Designing a minibinder against a glycine cleavage system H protein

A valine on one of the target's strands offers a small nonpolar patch in a neighborhood of acidic side chains. The target is the probable glycine cleavage system H protein 1 of Sulfolobus acidocaldarius, and the binder is a helical protein of 81 residues. Every structure here is a computed model of the pair, and every binding outcome is a prediction from those models, not a measurement.

Target sequence: MSVVIDGKYLILKDRHYTETDEWILINGNIATVGITDYAQKKLKDIVGIELPQVGREVTIGEQVAVVESVKAAADIFSPLSGSVLEVNKELQSSPETINKDPYGRGWIFKLKIKDEKEVSKLLNFEQYIISIKQREGI

Starting binder: QPLTPDEAALALLREFEREHPEVFERFAAQDPGYRERLAAGGEEGAKYARALLYRILNRMERRGIDPEVAAEYRRRLEANQ

Predicted complex (target, then binder):
């Protein structure tokens, strides 16, 4: 159910991805969003996060959150248009959960999907692997 | 006993607050309740202090505020690893 690239980067086959290293798990009209194992490894220790407000309306590609690490701050972009349904408040006190479990407990926010046609614009896991390989020169 | 990396970072955060109080207040205030979390003390307070200092430096760099100061403190934090 997973692939490991270059012996380092875990990618799950059960979800969608973006070129900016978000993952999206869709269940009905709800999307759960986080950052990939690749992204969290590039950022190193995550020390903080700026979460969106519940109820905020967002459009595809809009900056929604900021992850802060010992290395840099990284913008998190919404992969789909919708409204912010829920945020992972655990990350406010324990942002390192993103490093420990990026695909599970490290989820960041949930969207109520506004336009399901946008899902076809997301990368599947094979396309995301290609994106990573291109960036890593492998 | 030598300082742990977190205790060394706490010392740097306190120095930063003394030397750059207006910048500290501006960017630390973006973490609500930061003074209470620092006051908790011990391992948890020191761990939080390290996180808070990195967040302040990142926020300074994003806005181009005193980037040479941010770079200096980042080097000193990294030297304590």
């Amino acid at each position: 159910m997973s692939v490991v690239i270059d012996g380092k980067y875990l990618i799950l086959k059960d979800r969608h991805y973006t070129e900016t290293d978000e993952w999206i798990l869709i269940n009905g009209n709800i999307a759960t969003v986080g950052i990939t194992d690749y992204a969290q490894k590039k950022l190193k220790d995550i020390v903080g996060i700026e979460l969106p407000q519940v109820g905020r309306e967002v459009t595809i590609g809009e900056q929604v959150a900021v992850v802060e690490s010992v290395k840099a701050a990284a913008d998190i972009f919404s992969p789909l248009s919708g409204s912010v349904l829920e945020v992972n408040k655990e990350l406010q006190s324990s942002p390192e959960t993103i490093n420990k479990d990026p695909y599970g407990r490290g989820w960041i926010f949930k969207l109520k999907i506004k336009d399901e046609k946008e899902v076809s614009k997301l990368l599947n896991f094979e396309q995301y692997i290609i994106s990573i390989k291109q960036r890593e020169g492998i | 006993q030598p300082l742990t990396p977190d205790e060394a970072a706490l010392a740097l955060l306190r120095e930063f607050e003394r030397e750059h109080p207006e910048v500290f207040e501006r960017f630390a205030a973006q973490d609500p309740g930061y003074r209470e979390r620092l006051a908790a003390g011990g391992e948890e307070g020191a761990k939080y202090a390290r996180a808070l200092l990195y967040r302040i430096l990142n926020r300074m760099e994003r806005r181009g505020i005193d980037p040479e100061v941010a770079a200096e403190y980042r080097r000193r934090l990294e030297a304590n690893q």

That valine is the target's Val47. The starting binder meets the site mainly with its fourth helix, where Ala51 rests on Val47 and Tyr54 on the target's Val70. The binder's Lys47, Arg50, Arg59 and Arg62 form salt bridges with the target's Glu96, Asp45, Glu68 and Asp75, respectively. Each variant edits the binder and is compared with the current lead, the best design so far.

1. What happens with glutamate in place of Gln30 and valine in place of Ile65? The variant is a better predicted binder and becomes the current lead. Position 65, in a loop, has no steady target contact before or after. Gln30, in the second helix, has none either, and Glu30 lies near the target's Glu50, where like charges should repel. The contacts do not explain the gain.

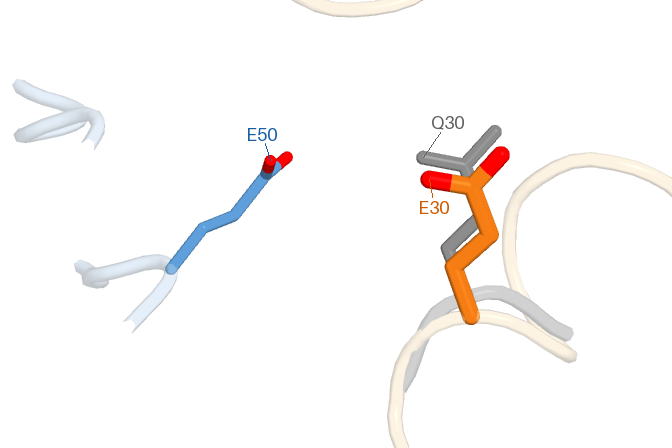
Glutamate (orange) replaces the binder's Gln30 (gray), shown with the target's Glu50 (blue). Each close-up shows one of several predicted models, with close polar atoms joined by dashes; only those that persist from model to model count as bonds in the text.

2. How about tyrosine in place of Asp6, with isoleucine in place of Val65? This is about an equal predicted binder, so the current lead stays. Neither position 6, in the first helix, nor position 65 holds a contact with either side chain. The binder's Arg55 gains a salt bridge to the target's Glu68, without evident benefit.

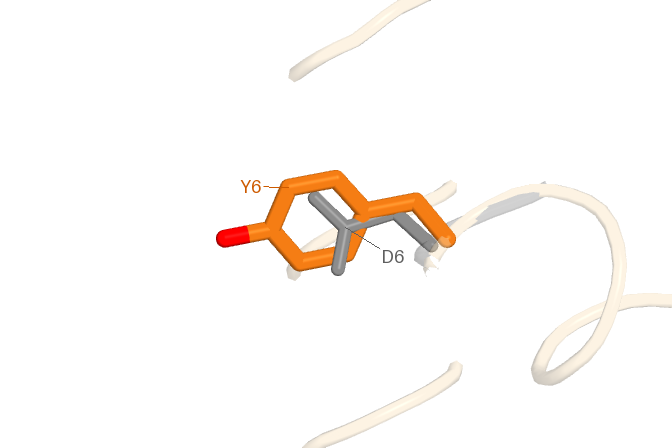
Tyrosine replaces the binder's Asp6, with no target residue close enough to draw.

3. What comes of tyrosine in place of Arg50 and leucine in place of Asp66? A poorer predicted binder results, and it is set aside. Arg50 pairs with the target's Asp45, while Asp66, in a loop, has no lasting contact. The variant cannot be placed reliably on the target, plausibly because neutral tyrosine cannot supply the charge that Asp45 attracts.

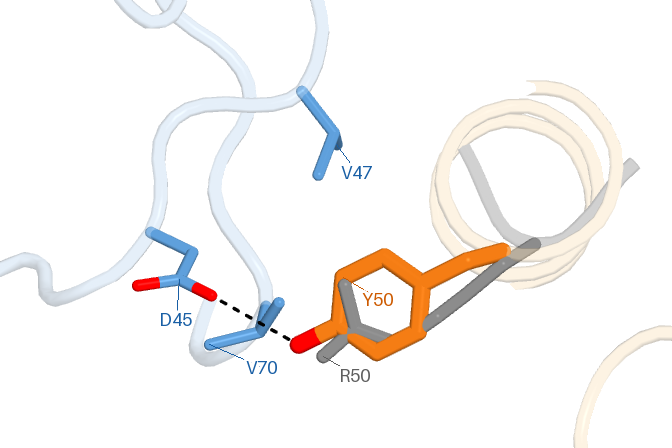
Tyrosine replaces the binder's Arg50, near the target's Asp45, Val47 and Val70.

4. What of methionine in place of Asp31, aspartate in place of Glu44 and phenylalanine in place of Arg55? Together they make a far better predicted binder, which becomes the current lead. Arg55, in the fourth helix, lies against the target's Gly48 and Glu68, whereas Phe55 covers Val47 and Gly48. Glycine has no side chain, so it probably leaves room for a flat ring beside the valine. Met31 packs against the target's Ser93 and Pro95 from a loop position where aspartate had no steady contact. Position 44 stays clear of the target.

The binder also shifts. Its Pro32 now meets the target's Gln92 and Ser93, and its Arg37 hydrogen-bonds to the Ser93 backbone. It gives up the salt bridges from Lys47 to Glu96 and Arg62 to Asp75, and Asn58 leaves the target's Ala72. The added nonpolar packing may outweigh these losses, though no single edit can take the credit.

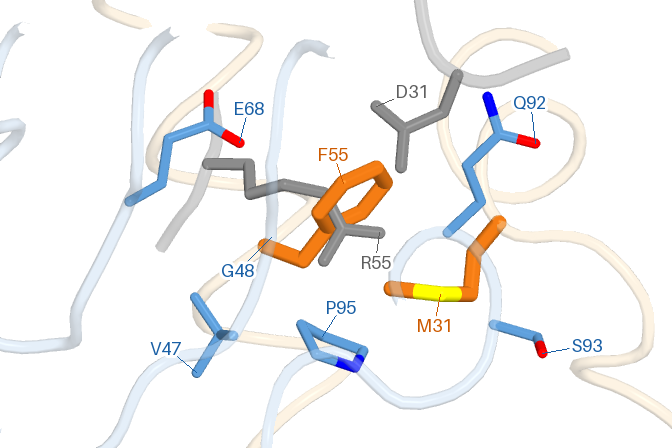
Phenylalanine replaces the binder's Arg55 and methionine its Asp31, with the target's Val47, Gly48, Ser93 and Pro95.

5. Where do threonine in place of Met31 and glutamate in place of Asn58 take the design? They give a far poorer predicted binder, and both are dropped. In the current lead, Met31 rests on the target's Ser93 and Pro95, and Asn58, in the fourth helix, hydrogen-bonds to the Ser69 backbone. The variant's position is uncertain. Threonine may be too short, and Glu58 may be repelled by the target's Glu68.

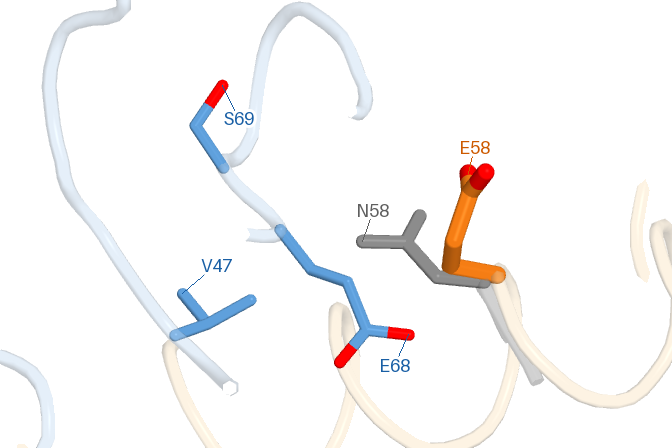
Glutamate replaces the binder's Asn58, overlaid on the earlier pose near the target's Glu68 and Ser69.

6. What follows from histidine in place of Arg37 and leucine in place of Phe55? The predicted binder is far poorer, and the current lead stands. Arg37, in the third helix, reaches the target's Ser93 backbone and Glu96; histidine, shorter and mostly neutral, holds neither. Leu55 keeps the target's Val47 but misses Gly48. The binder's Met31 also loses Ser93 and Pro95, and Pro32 loses Gln92, suggesting that these neighboring contacts depend on one another.

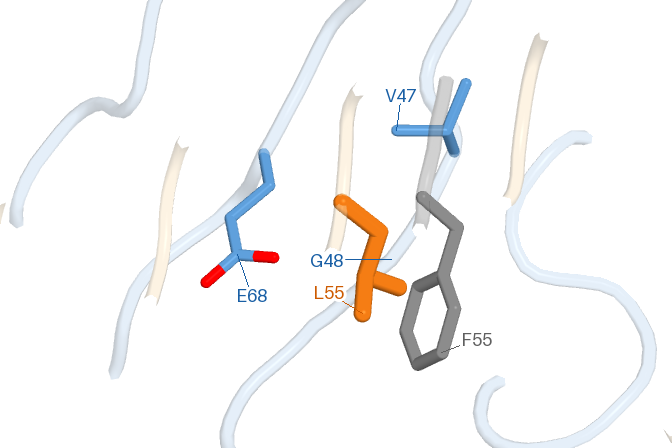
Leucine replaces the binder's Phe55, by the target's Val47, Gly48 and Glu68.

7. How does the design fare with lysine in place of Arg50 and valine in place of Phe55? It becomes a far poorer predicted binder, so neither edit is kept. Lysine is positive yet loses the bridge to the target's Asp45. Valine, like leucine, touches the target's Val47 without covering Gly48. Although the binder's Arg62 picks up the target's Val66, Met31 loses its packing and Pro32 leaves Ser93. Being nonpolar seems insufficient at position 55.

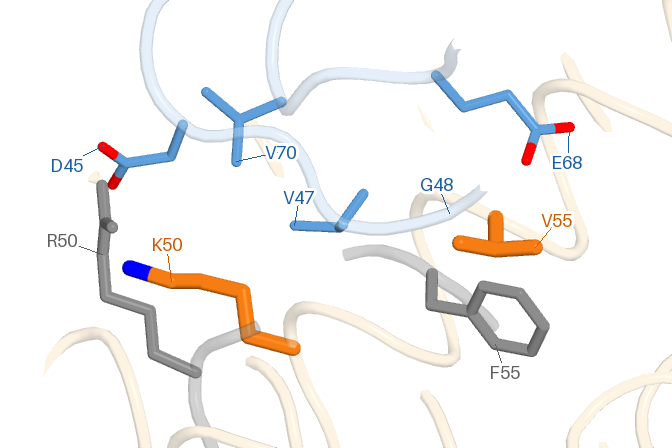
Valine replaces the binder's Phe55 and lysine its Arg50, near the target's Asp45, Val47 and Gly48.

8. What about glutamine in place of Arg59 and valine in place of Arg74? This pair yields a far poorer predicted binder and is discarded. Arg59 bonds to the target's Ile49 backbone and pairs with Glu68, while Arg74, in the fifth helix, only grazes Val70. No dependable pose emerges. Glutamine can donate hydrogen bonds but has no charge, making position 59 the likelier cause.

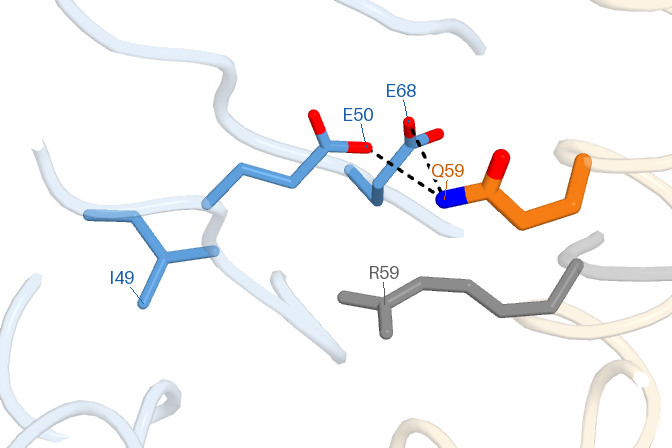
Glutamine replaces the binder's Arg59, beside the target's Ile49, Glu50 and Glu68.

9. What does lysine in place of Arg50 do alongside alanine in place of Arg74? The variant is a poorer predicted binder and goes no further. Lys50 again misses the target's Asp45, and Ala74 gives up a faint touch on Val70. Arginine's longer, forked side chain may engage the aspartate more readily. The drop is smaller than in variant 7, which suggests that Val55 adds a cost there.

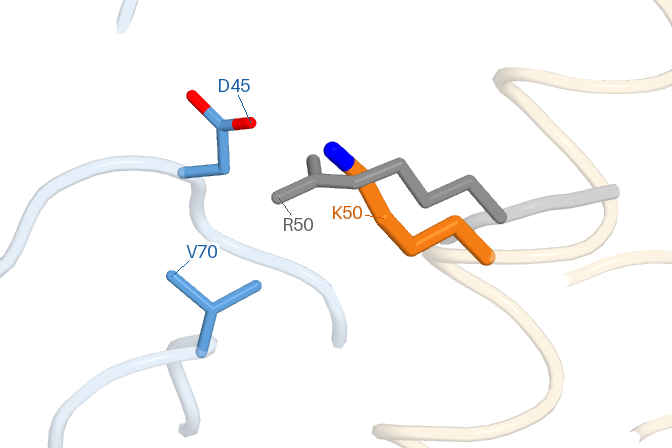
Lysine replaces the binder's Arg50, near the target's Asp45 and Val70.

10. And with asparagine in place of Arg37 and lysine in place of Arg50? The result is a far poorer predicted binder, leaving the current lead unchanged. Short, neutral Asn37 holds neither the target's Ser93 nor Glu96, and Lys50 misses Asp45. The binder's Met31 comes off Ser93 and Pro95. It stays on them in variant 9, which also has Lys50, so Arg37 probably helps seat that loop.

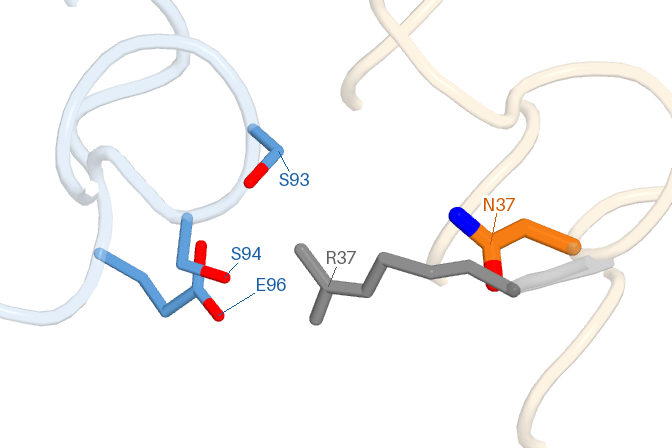
Asparagine replaces the binder's Arg37, by the target's Ser93, Ser94 and Glu96.

11. What is the effect of arginine in place of Tyr54 and leucine in place of Asn58? They make a far poorer predicted binder and are not retained. Tyr54 spans the target's Val47 and Val70, and Asn58 bonds to the Ser69 backbone. The variant has no trustworthy placement. A charged side chain likely suits the two valines less than a ring does, and leucine may crowd position 58.

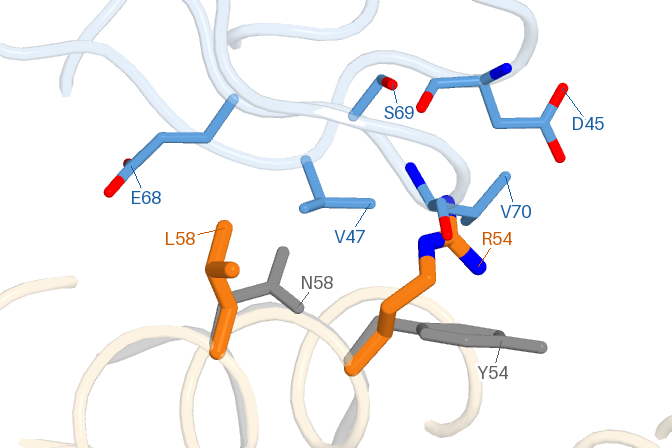
Arginine replaces the binder's Tyr54 and leucine its Asn58, overlaid on the earlier pose near the target's Val47, Ser69 and Val70.

12. How do phenylalanine in place of Met31 and histidine in place of Arg62 perform? Again the predicted binder is far poorer, and the current lead remains. Arg62, in the fourth helix, bridges the target's Glu50 and Glu68, a job ill suited to histidine. A rigid ring may also fit the target's Ser93 and Pro95 less well than flexible methionine. With the pose unresolved, either could be responsible.

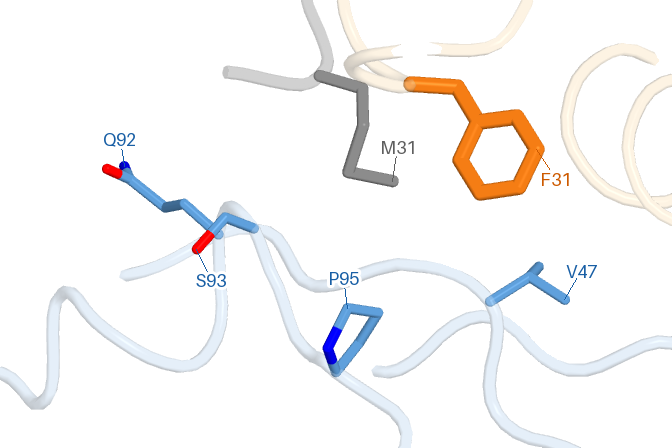
Phenylalanine replaces the binder's Met31, near the target's Gln92, Ser93 and Pro95.

13. What happens with methionine in place of Ala51 and aspartate in place of Arg62? A far poorer predicted binder emerges and is passed over. Ala51 sits against the target's Val47, perhaps with little room to grow, and aspartate reverses the charge that faces Glu50 and Glu68. The model finds no convincing arrangement, consistent with crowding, repulsion or both.

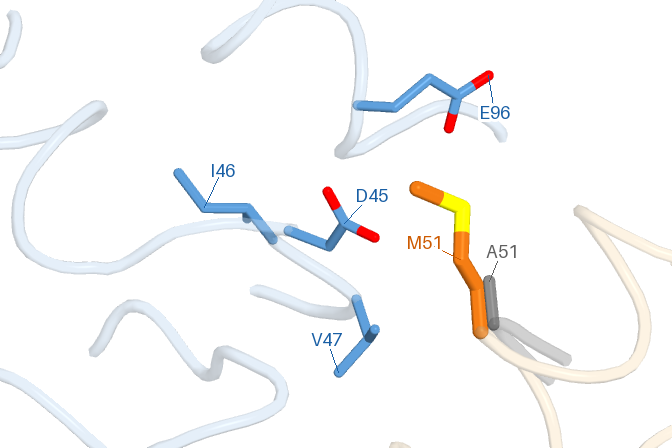
Methionine replaces the binder's Ala51, beside the target's Asp45, Ile46 and Val47.

14. What of lysine in place of Arg37, asparagine in place of Ala51 and glutamate in place of Arg59? The three give a far poorer predicted binder, and none carries forward. The variant docks without certainty. Glu59 would face the target's Glu68, trading attraction for repulsion, and Asn51 would put a polar group against Val47. With these alongside, little can be inferred about whether Lys37 could serve the target's Ser93 and Glu96.

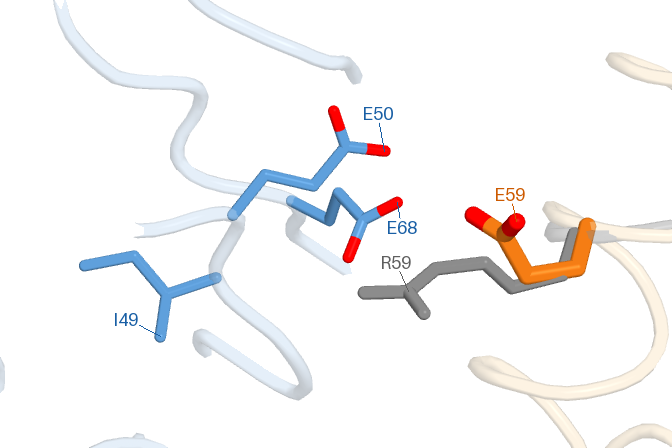
Glutamate replaces the binder's Arg59, overlaid on the earlier pose near the target's Ile49, Glu50 and Glu68.

15. What comes of leucine in place of Pro32, alanine in place of Arg59 and leucine in place of Arg62? This is a far poorer predicted binder, also set aside. The two arginines serve the target's Glu50 and Glu68, and their nonpolar replacements offer no countercharge. Losing proline may also loosen the loop lying on the target's Gln92 and Ser93. Both explanations are tentative, since no clear pose appears.

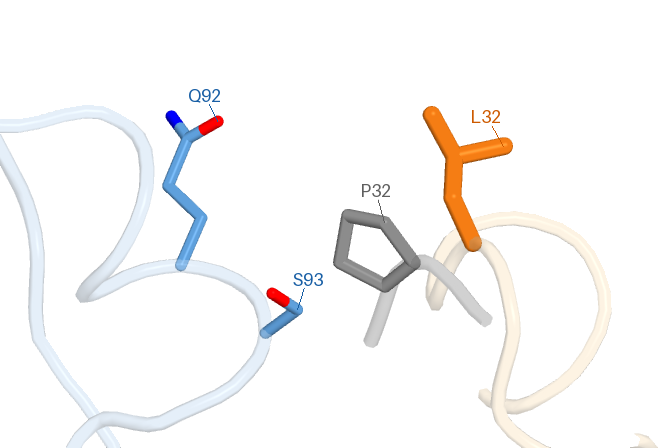
Leucine replaces the binder's Pro32, overlaid on the earlier pose by the target's Gln92 and Ser93.

16. How about valine in place of Ala11 and alanine in place of Asn58? The variant is a better predicted binder and takes over as the current lead. Position 11, in the first helix, stays off the target. Ala58 trades the hydrogen bond to the target's Ser69 for packing on Glu68. The binder's Arg62 now also packs on Val66 and Glu68, and Arg74 bonds to the Val70 backbone. Alanine favors helices and, being smaller than the glutamate and leucine tried here, may allow a closer fit, although Val11 could contribute too.

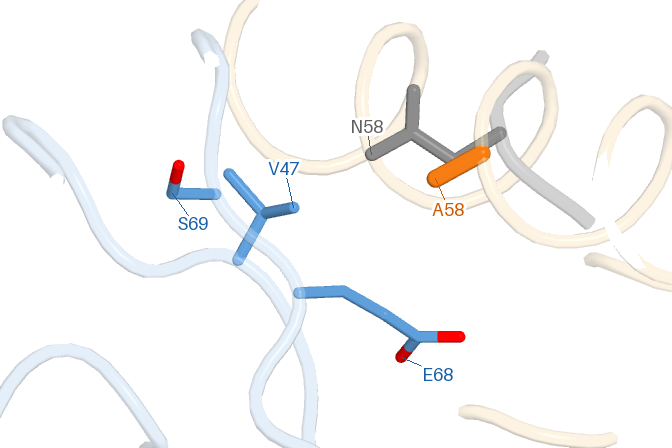
Alanine replaces the binder's Asn58, near the target's Val47, Glu68 and Ser69.

17. What follows from aspartate in place of Arg50 and isoleucine in place of Arg63? They produce a far poorer predicted binder, so the current lead holds. Arg50 pairs with the target's Asp45, and Arg63, in the loop after the fourth helix, with Glu50. The variant's placement is doubtful, probably because one attraction turns into repulsion and the other vanishes.

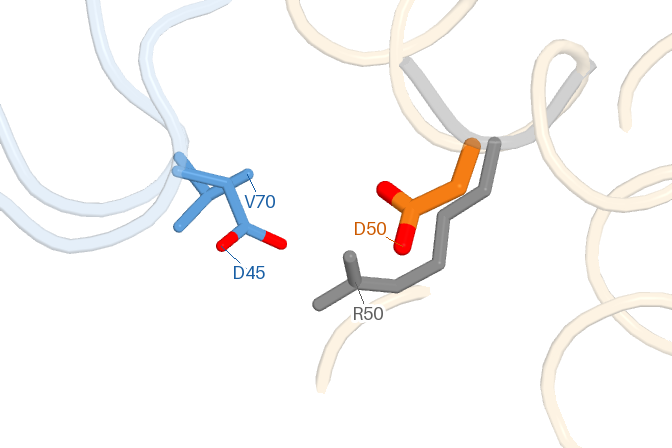
Aspartate replaces the binder's Arg50, overlaid on the earlier pose near the target's Asp45 and Val70.

18. What about alanine in place of Arg37 and tyrosine in place of Arg59? The predicted binder is far poorer, and both edits are dropped. In the current lead, Arg59 bonds to the target's Ile49 backbone and both packs and pairs with Glu50 and Glu68. Tyrosine offers bulk without charge, and alanine cannot copy Arg37's bonds to the target's Ser93 and Glu96. These losses may explain why no reliable pose is found.

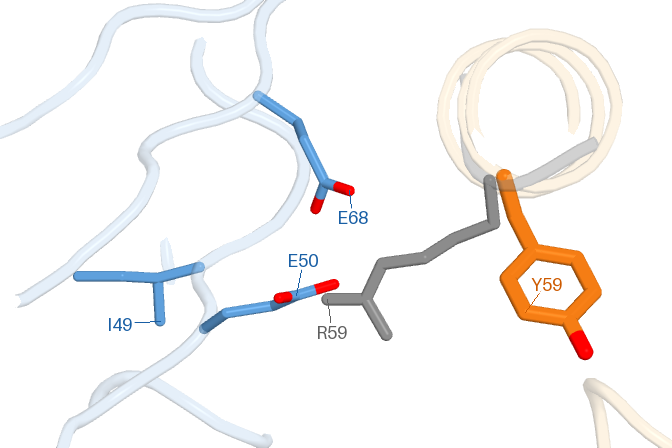
Tyrosine replaces the binder's Arg59, overlaid on the earlier pose beside the target's Ile49, Glu50 and Glu68.

The best design overall is variant 16, which carries forward the edits of variants 1 and 4. It is a far better predicted binder than the starting design, and its interface is modeled with confidence.

Final binder: QPLTPDEAALVLLREFEREHPEVFERFAAEMPGYRERLAAGGEDGAKYARALLYFILARMERRGVDPEVAAEYRRRLEANQ

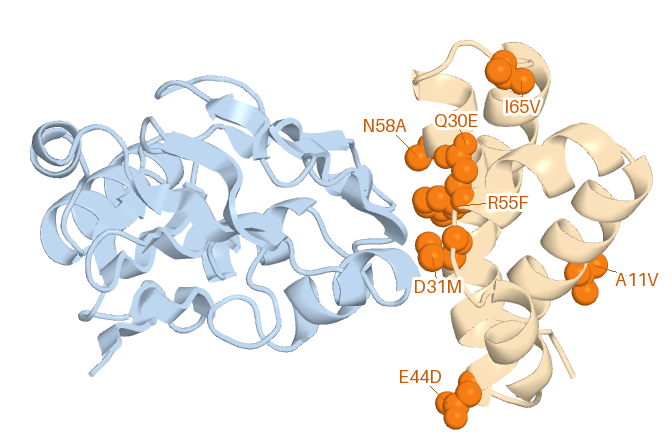
The final complex, with the target pale blue, the binder pale orange and side chains that differ from the start as orange spheres.

The predictions favor a nonpolar center flanked by arginines, though edits always came in groups and each position's share is inferred. At the center, the binder's Tyr54 covers the target's Val47 and Val70, and Phe55 covers Val47 and Gly48. Alanine appears to suit the nearby positions 51 and 58. To one side, the binder's flexible Met31 and rigid Pro32 lie on the target's Gln92, Ser93 and Pro95.

Around this packing, the models favor the binder's Arg37 at the target's Ser93 and Glu96, Arg50 at Asp45, Arg59 and Arg62 at Glu50 and Glu68, and Arg63 at Glu50. Backbone hydrogen bonds from Arg59 to the target's Ile49 and from Arg74 to Val70 complete the interface. The predictions advise against neutral or acidic replacements for the salt-bridging arginines, lysine at binder position 50, smaller aliphatic side chains at 55, and added bulk at 51 or 58.